The target is a bacterial protein of the WbqC family. Its site joins several loops with parts of neighbouring helices and strands, offering a mixture of aromatic, aliphatic and polar side chains.

Target sequence: MKGAIMQPYFLPYIGYFQLISAVDVFVIYDNIKYTKKGWINRNRMLSNGGDVLFSIPIKKDSDSLDVVQRKLSVDFDRAKLLNQLKGAYLKASNFDSAYRLVEKILHFDNDNLFFFIFNSVKEICAYLDIETDIKISSEIGINHRLKSQEKVIAICKEIGVNCYINSMGGVELYSSSEFKKYDIELNFLRTNISPYPQGGVNFVSHLSIIDLLMHCDKEMVKSKLKDYSLVDAKLC

The binder is a nanobody, numbered sequentially along its chain rather than by an antibody convention.

Starting sequence: DVQLVESGGGLVQPGGSLRLSCAASESIGMGEYDAWYRQGPGEQRELVAVIIFDGGIKYADSVKGRFTISRDNAKNMVYLLMSNLRPEDTAVYYCNRNGGGPWGQGTQVTVSS

The predicted pose of the binder on its target:
């Protein structure tokens, strides 16, 4: 059984969804700390010929709290964010379908940061016909004080994953020989960057999945879900 | 292919400091990492420091407490602040994304009195 584990990210780059699509089970960490200026509650879109940040605002609280313990700001103006997206993408060839999806995501009636993001991931997976089993890390019966490689191995053992696929971020962090001690093969997914029309002179890569959804129809995006390679893969 | 260009090397005395810069042609993506490597005369290229897209960091034991890696996502820049430099830190320093090619020309750091 193939598995992967990632942090929650709001409307992430296509590589996140490639990873979900590549495995049988995908685990999202709800019990990790929120990182300021990271990508949990914000991402990038293309506006006025350049990339700009957008975010879902969160209520001020302790930096020691996990993402699942954090809440959206009561001042979150969903209509303002939707208008910003409309202004940036109104002329995009797939605007109508992509905007309807984002509108549904942004109107999800939950003020919990983790579950708002979790819903957004599930909505995009549904749009792209990704049927992977998505689990929440805190619901898995392991020692959650474990960190890094040890936590990944513990989750894999508990849920029966014997082929772990990680993003390239783990190549210098994780040891194939340590995973092998527990009969787990370690693999890494590298996203292939294939340009698509964005209406500008130069292609801007690694934007939110929203940019891709706005400019490419559903079938084109589904084909790009397969546009990756495995690095140092031994067996799966 | 992302282009990564190193700069900021030079000649420095032992105990000195340098800040290396790495300009990337593309933003770092989810699941990716940037890293600094170095290659001394007649040596194999070795890992110095890693920064992953979400801010996770790892250092080689030989540089812990002396070197600091950081990233400015708005400028697509990765930095290596090197402090308390030693003659054994003399090398060509490379930055790279995901451990794959192509490798840049690197930037020479020479630590000598």
């Amino acid at each position: 059984m193939k598995g992967a584990i990632m942090q929650p990210y709001f409307l992430p780059y296509i590589g996140y969804f490639q990873l979900i699509s590549a495995v049988d089970v995908f685990v999202i960490y709800d019990n990790i700390k929120y990182t300021k200026k990271g990508w949990i509650n914000r991402n990038r879109m293309l506006s006025n010929g350049g990339d700009v940040l957008f975010s879902i605002p969160i209520k001020k609280d302790s930096d020691s709290l996990d993402v699942v313990q954090r809440k959206l700001s009561v001042d979150f103006d969903r209509a303002k964010l939707l208008n910003q997206l409309k202004g940036a993408y109104l002329k995009a060839s797939n605007f109508d379908s992509a905007y309807r999806l984002v509108e549904k995501i942004l109107h999800f009636d939950n003020d919990n940061l983790f579950f708002f993001i979790f819903n957004s991931v599930k909505e995009i997976c549904a749009y792209l016909d990704i049927e992977t089993d998505i689990k929440i890390s805190s619901e898995i019966g392991i020692n959650h004080r474990l960190k890094s490689q040890e936590k990944v191995i513990a989750i894999c053992k508990e849920i029966g994953v014997n082929c772990y696929i990680n993003s390239m971020g783990g190549v210098e962090l994780y040891s194939s020989s340590e995973f092998k001690k527990y009969d787990i093969e370690l693999n890494f997914l590298r996203t292939n960057i294939s340009p698509y029309p964005q209406g500008g002179v130069n292609f801007v890569s690694h934007l939110s999945i929203i940019d891709l959804l706005m400019h490419c129809d559903k079938e084109m995006v589904k084909s790009k879900l397969k546009d990756y390679s495995l690095v140092d893969a031994k067996l799966c | 292919d992302v282009q990564l260009v190193e700069s900021g090397g030079g000649l420095v005395q032992p105990g000195g400091s340098l800040r290396l810069s790495c300009a990337a042609s593309e933003s770092i993506g989810m699941g990716e990492y940037d890293a600094w490597y170095r290659q001394g005369p007649g040596e194999q290229r070795e890992l110095v420091a890693v920064i992953i897209f979400d801010g996770g960091i790892k250092y080689a034991d030989s540089v812990k407490g002396r070197f600091t890696i950081s990233r400015d996502n708005a400028k697509n820049m990765v930095y290596l602040l090197m402090s308390n430099l030693r003659p054994e830190d003399t090398a060509v320093y490379y930055c790279n994304r995901n451990g794959g090619g192509p490798w840049g020309q690197g930037t020479q750091v020479t630590v000598s009195s």

All structures and binding effects here are computed predictions, not experimental findings. Each step mutates the template, meaning the best design so far, and is compared with it.

We begin with G31H in CDR1, where the glycine's backbone hydrogen-bonds to the backbones of target Met168 and Gly169. Is the predicted binding stronger or weaker? Weaker, and the template stays. The variant has no reliable pose, so we can only infer that a polar imidazole may suit these surroundings poorly.

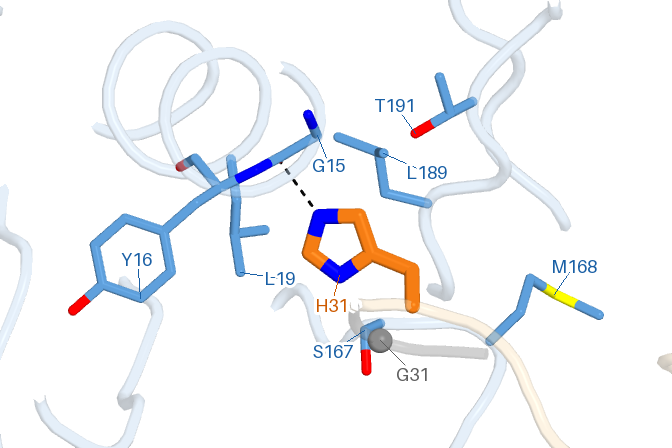
G31H near target Tyr16, Leu19, Ser167 and Met168, with the old side chain gray, the new one orange and target residues blue. Each close-up shows one of several predicted models, with close polar atoms joined by dashes; the description keeps to bonds found in a majority of the models.

In CDR2, Lys58 hydrogen-bonds to the backbone of target Glu172 and rests against target Leu173. Is K58S likely to strengthen binding? No, it is predicted to weaken it, so lysine stays. No dependable pose emerges, but serine is probably too short to replace either contact.

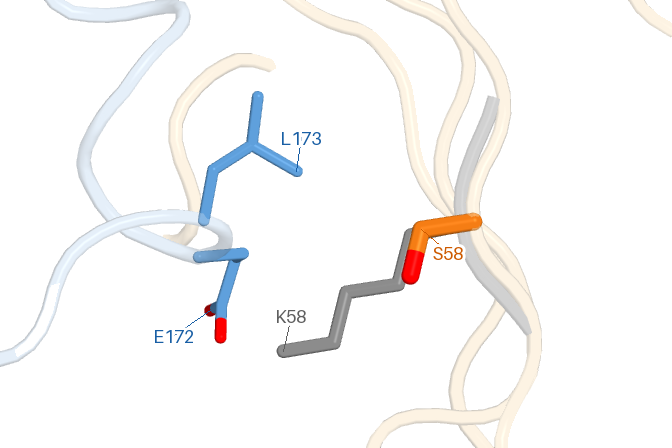
K58S laid onto the earlier design's pose, beside target Glu172 and Leu173.

Gly56, also in CDR2, has no lasting contact with the target. Is the G56Y variant a poorer binder than the template? No, it is predicted to be a better one, and it becomes the template. The new ring lies against target Leu173, plausibly burying hydrophobic surface that glycine leaves uncovered. Elsewhere, binder Met30 trades target Tyr16 for Trp39, and binder Asp54 loses its hydrogen bond to target Tyr9.

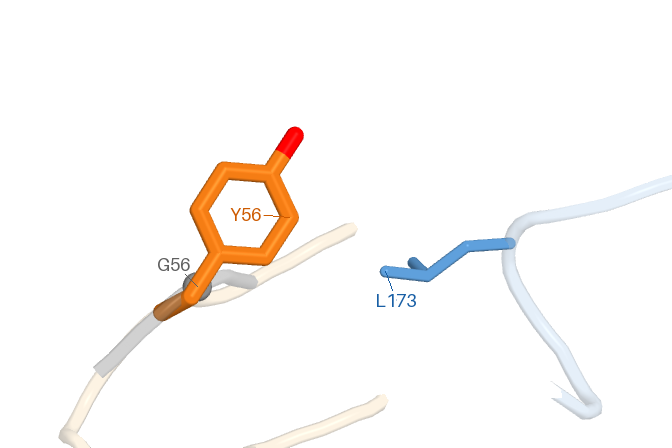
G56Y beside target Leu173.

Over in CDR3, Asn98 leans on target Met168. Is binding preserved in the N98S variant? No, it is predicted to fall, and we keep asparagine. Serine still touches Met168 and adds a backbone hydrogen bond to target Arg190, while framework Tyr37 stops packing against target Glu172. These mixed changes do not clearly explain the decline.

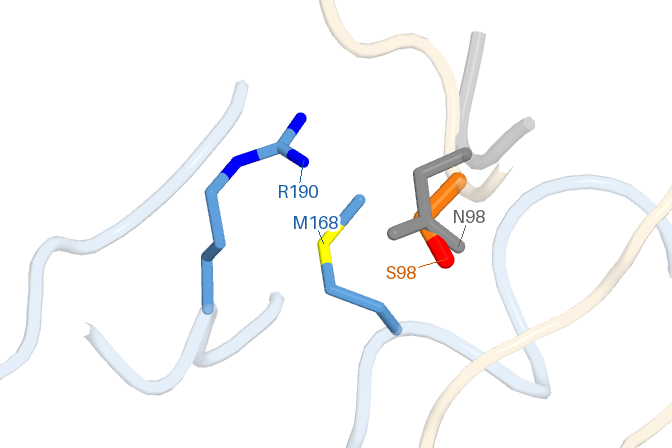
N98S with target Met168 and Arg190.

Back in CDR1, Gly29 only grazes target His206. How does G29N compare with the template? It is predicted to underperform and is set aside. Without a trustworthy pose, the cause is unclear.

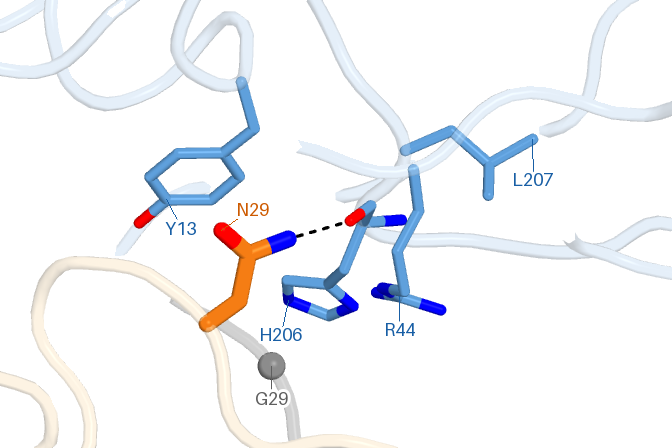
G29N near target Tyr13, Arg44, His206 and Leu207.

Now take I52L, D54E, Y56G and G100R together. Binder Ile52 sits against target Gly169, Asp54 brushes Gln7, Tyr9 and Trp39, Tyr56 covers Leu173, and Gly100 has no stable contact. Would we regret ordering this variant? Probably, since predicted binding gets worse, and the template stands. No convincing pose is found. Removing the helpful Tyr56 ring may contribute, but the mutations cannot be judged separately.

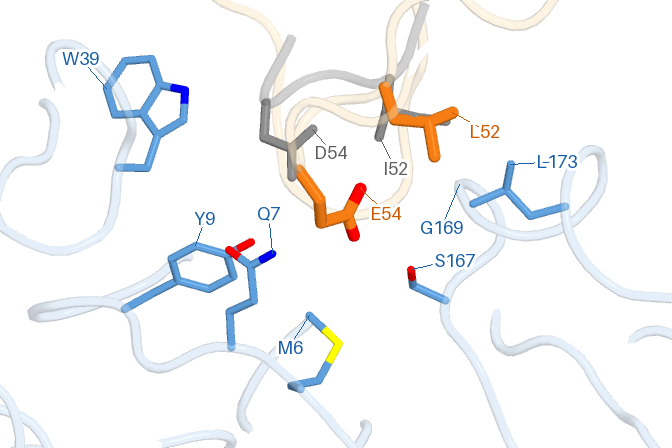
D54E and I52L near target Gln7, Tyr9, Trp39, Gly169 and Leu173.

Consider G29Q, Y33V, V50R and Y56V. Binder Gly29 skims target His206, Tyr33 lies across Met168, Gly169, Val171 and Glu172, Val50 meets Glu172, and Tyr56 meets Leu173. Should we expect stronger or weaker binding? Much weaker, by the prediction, so none is kept. The pose is unresolved. Losing two rings while placing a long, charged arginine at a packing position could be costly, though no single cause is isolated.

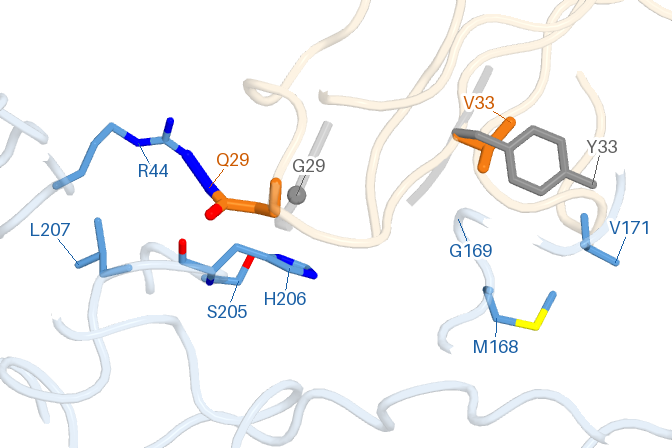
G29Q and Y33V near target Arg44, Met168, Gly169, Val171 and His206.

Return to Gly31 and its backbone bonds with target Met168 and Gly169. Is G31F likely to strengthen binding? Yes, the prediction improves, giving a new template. Phenylalanine keeps the Gly169 bond and nestles among target Met6, Gly15, Tyr16 and Ser167, although binder Asn98 loses touch with Met168. There appears to be room here for a ring, and the earlier histidine result suggests that it should be nonpolar.

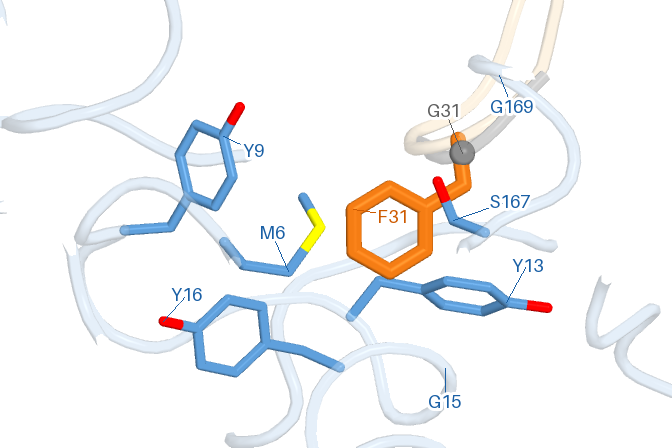
G31F among target Met6, Gly15, Tyr16, Ser167 and Gly169.

Next come G29N, I52T, D54E and G55Q. In the template, Gly29 grazes target His206, Ile52 lightly touches Gly169 and Leu173, Asp54 brushes Gln7, Tyr9, Gly38 and Trp39, and Gly55 has no consistent partner. Is this variant a poorer binder? No, it is predicted to be far better, and all four mutations enter the template.

Binder Asn29 hydrogen-bonds to target Arg44 and packs against His206, while Thr52 settles on Leu173. Binder Glu54 lies against target Gln7 and bonds to it through its own backbone, and Gln55 just reaches Thr35. Binder Tyr56 also gains a hydrogen bond to Gln7, and Phe31 exchanges target Tyr16 for Leu19, though framework Tyr37 loses its bond to Glu172. The new polar contacts may explain the gain, but the credit belongs to the group. G29N alone fares worse on an earlier template, so context evidently matters.

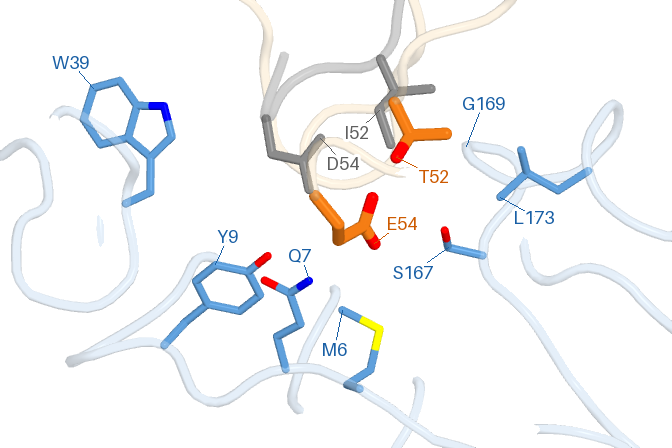
D54E and I52T near target Gln7, Tyr9, Trp39, Gly169 and Leu173.

Now try Y33F, T52L, F53I and Q55R. Binder Tyr33 covers target Gly169, Val171 and Glu172, Thr52 meets Leu173, Phe53 lies against Tyr9 and Trp39, and Gln55 skims Thr35. Is binding preserved? No, it is predicted to drop sharply, and the template stays. Binder Phe33 keeps the same partners and Leu52 adds target Gly169, but Ile53 swaps Tyr9 for Gly38 and Arg55 finds no steady partner. Both hydrogen bonds to target Gln7 vanish, as does Phe31's contact with Leu19. Those losses may matter, but we cannot assign them to one mutation.

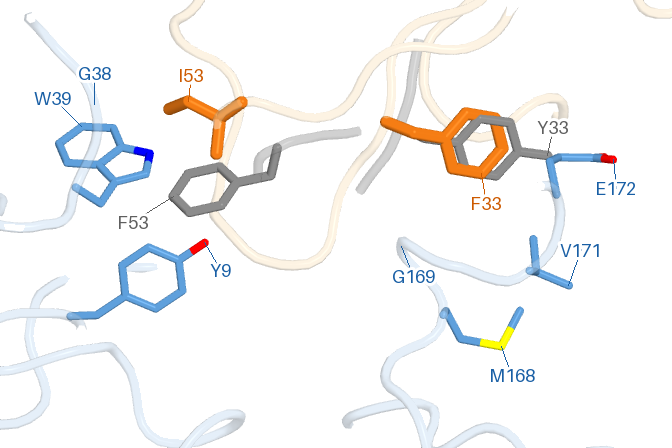
Y33F and F53I with target Tyr9, Gly38, Trp39, Gly169, Val171 and Glu172.

Y33S changes only the tyrosine spanning target Gly169, Val171 and Glu172. How does it measure up against the template? It is predicted to underperform badly, so tyrosine remains. Serine touches Gly169 and hydrogen-bonds to its backbone, but no longer reaches Val171 or Glu172. Binder Glu54 and Asn73 also lose their bonds to target Gln7 and Lys37. A small polar group apparently cannot replace the ring's broad coverage.

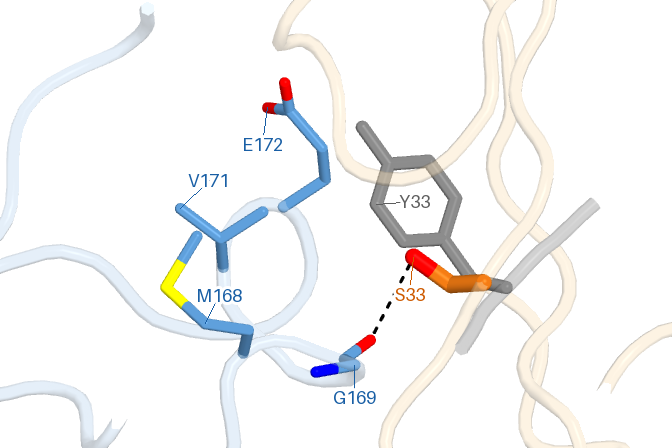
Y33S beside target Met168, Gly169, Val171 and Glu172.

F53W enlarges the CDR2 ring that rests on target Tyr9 and Trp39. Would we regret ordering it? Probably, as modelled binding worsens, and we retain phenylalanine. Tryptophan keeps both partners, but neighbouring Glu54 stops packing against target Gln7. The extra bulk may nudge the loop without gaining a new partner.

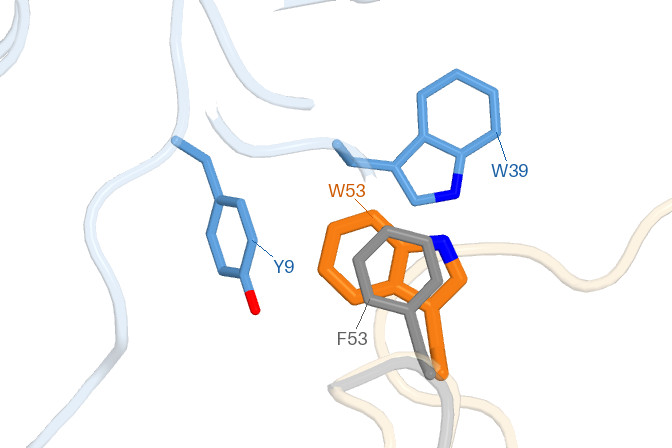
F53W with target Tyr9 and Trp39.

T52V puts a methyl in place of the hydroxyl on the threonine touching target Leu173. Is predicted binding stronger or weaker? Far weaker, with no reliable pose, so threonine stays. Since the two residues have nearly the same shape, the hydroxyl seems important in this template. It shows no hydrogen bond to the target, so it may instead support the loop's conformation.

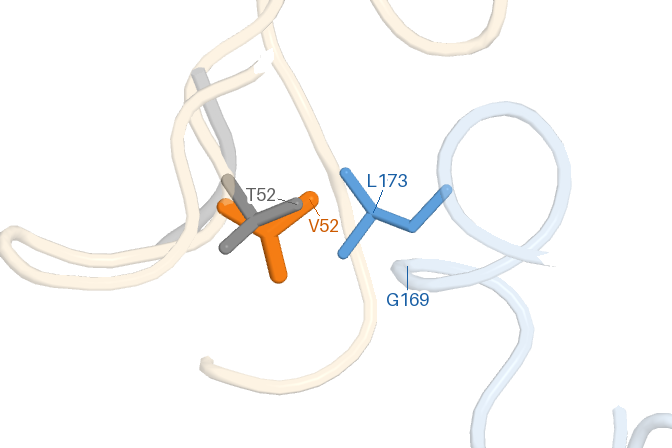
T52V near target Gly169 and Leu173.

Take S27G, Y33N, V50L and F53R. Binder Ser27 brushes target Arg44, Tyr33 spans Gly169, Val171 and Glu172, Val50 meets Glu172, and Phe53 contacts Tyr9 and Trp39. Is this set likely to strengthen binding? No, it is predicted to weaken it greatly, and the template is unchanged. No credible pose appears. Replacing two packing rings with polar side chains is a plausible cause, though the individual effects are unknown.

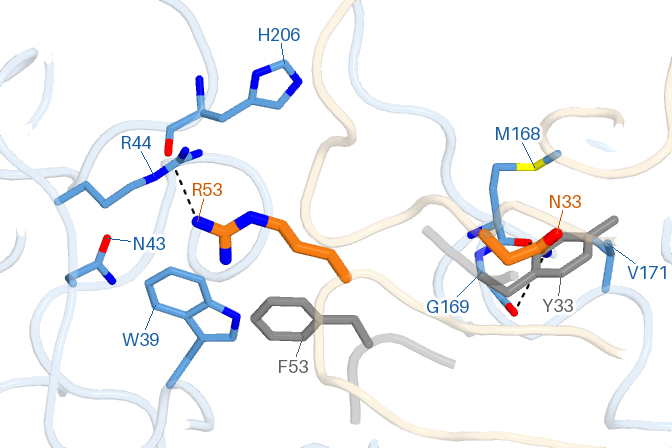
Y33N and F53R near target Trp39, Arg44, Met168, Gly169 and Val171.

The best design overall carries G29N, G31F, I52T, D54E, G55Q and G56Y. It is predicted to bind far better than the starting nanobody, and its interface is modelled with confidence.

Final sequence: DVQLVESGGGLVQPGGSLRLSCAASESINMFEYDAWYRQGPGEQRELVAVITFEQYIKYADSVKGRFTISRDNAKNMVYLLMSNLRPEDTAVYYCNRNGGGPWGQGTQVTVSS

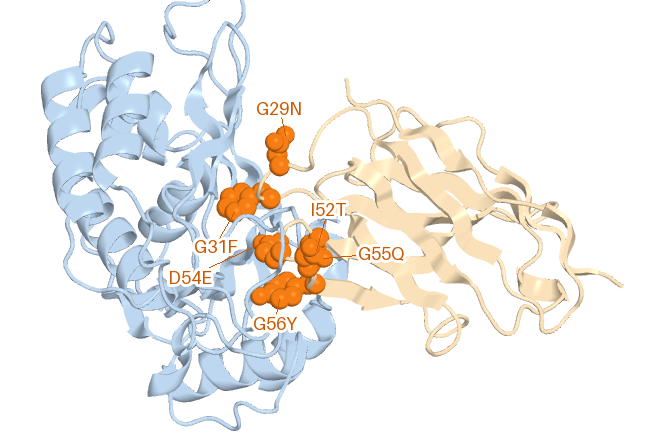
The final complex, with the target pale blue, the binder pale orange and the side chains that differ from the start as orange spheres.

So what does this target want? In CDR1, the predictions favor phenylalanine at 31, against target Met6, Gly15, Leu19 and Ser167, and tyrosine at 33, across Gly169, Val171 and Glu172. Binder Met30, never varied, adds packing against target Tyr9, Pro12, Tyr13 and Tyr16. In CDR2, they favor phenylalanine at 53 for target Tyr9 and Trp39, with Thr52, Tyr56 and the long Lys58 around target Leu173. Polar contacts complete the interface, from binder Asn29 to target Arg44 and from binder Glu54 and Tyr56 to target Gln7, though Asn29 and Glu54 are supported only as part of their group.

The predictions argue against histidine at 31, serine at 33, 58 or 98, valine at 52 and tryptophan at 53. They favor well-fitted rings with polar partners around them, and warn that even a change of almost identical shape can be costly.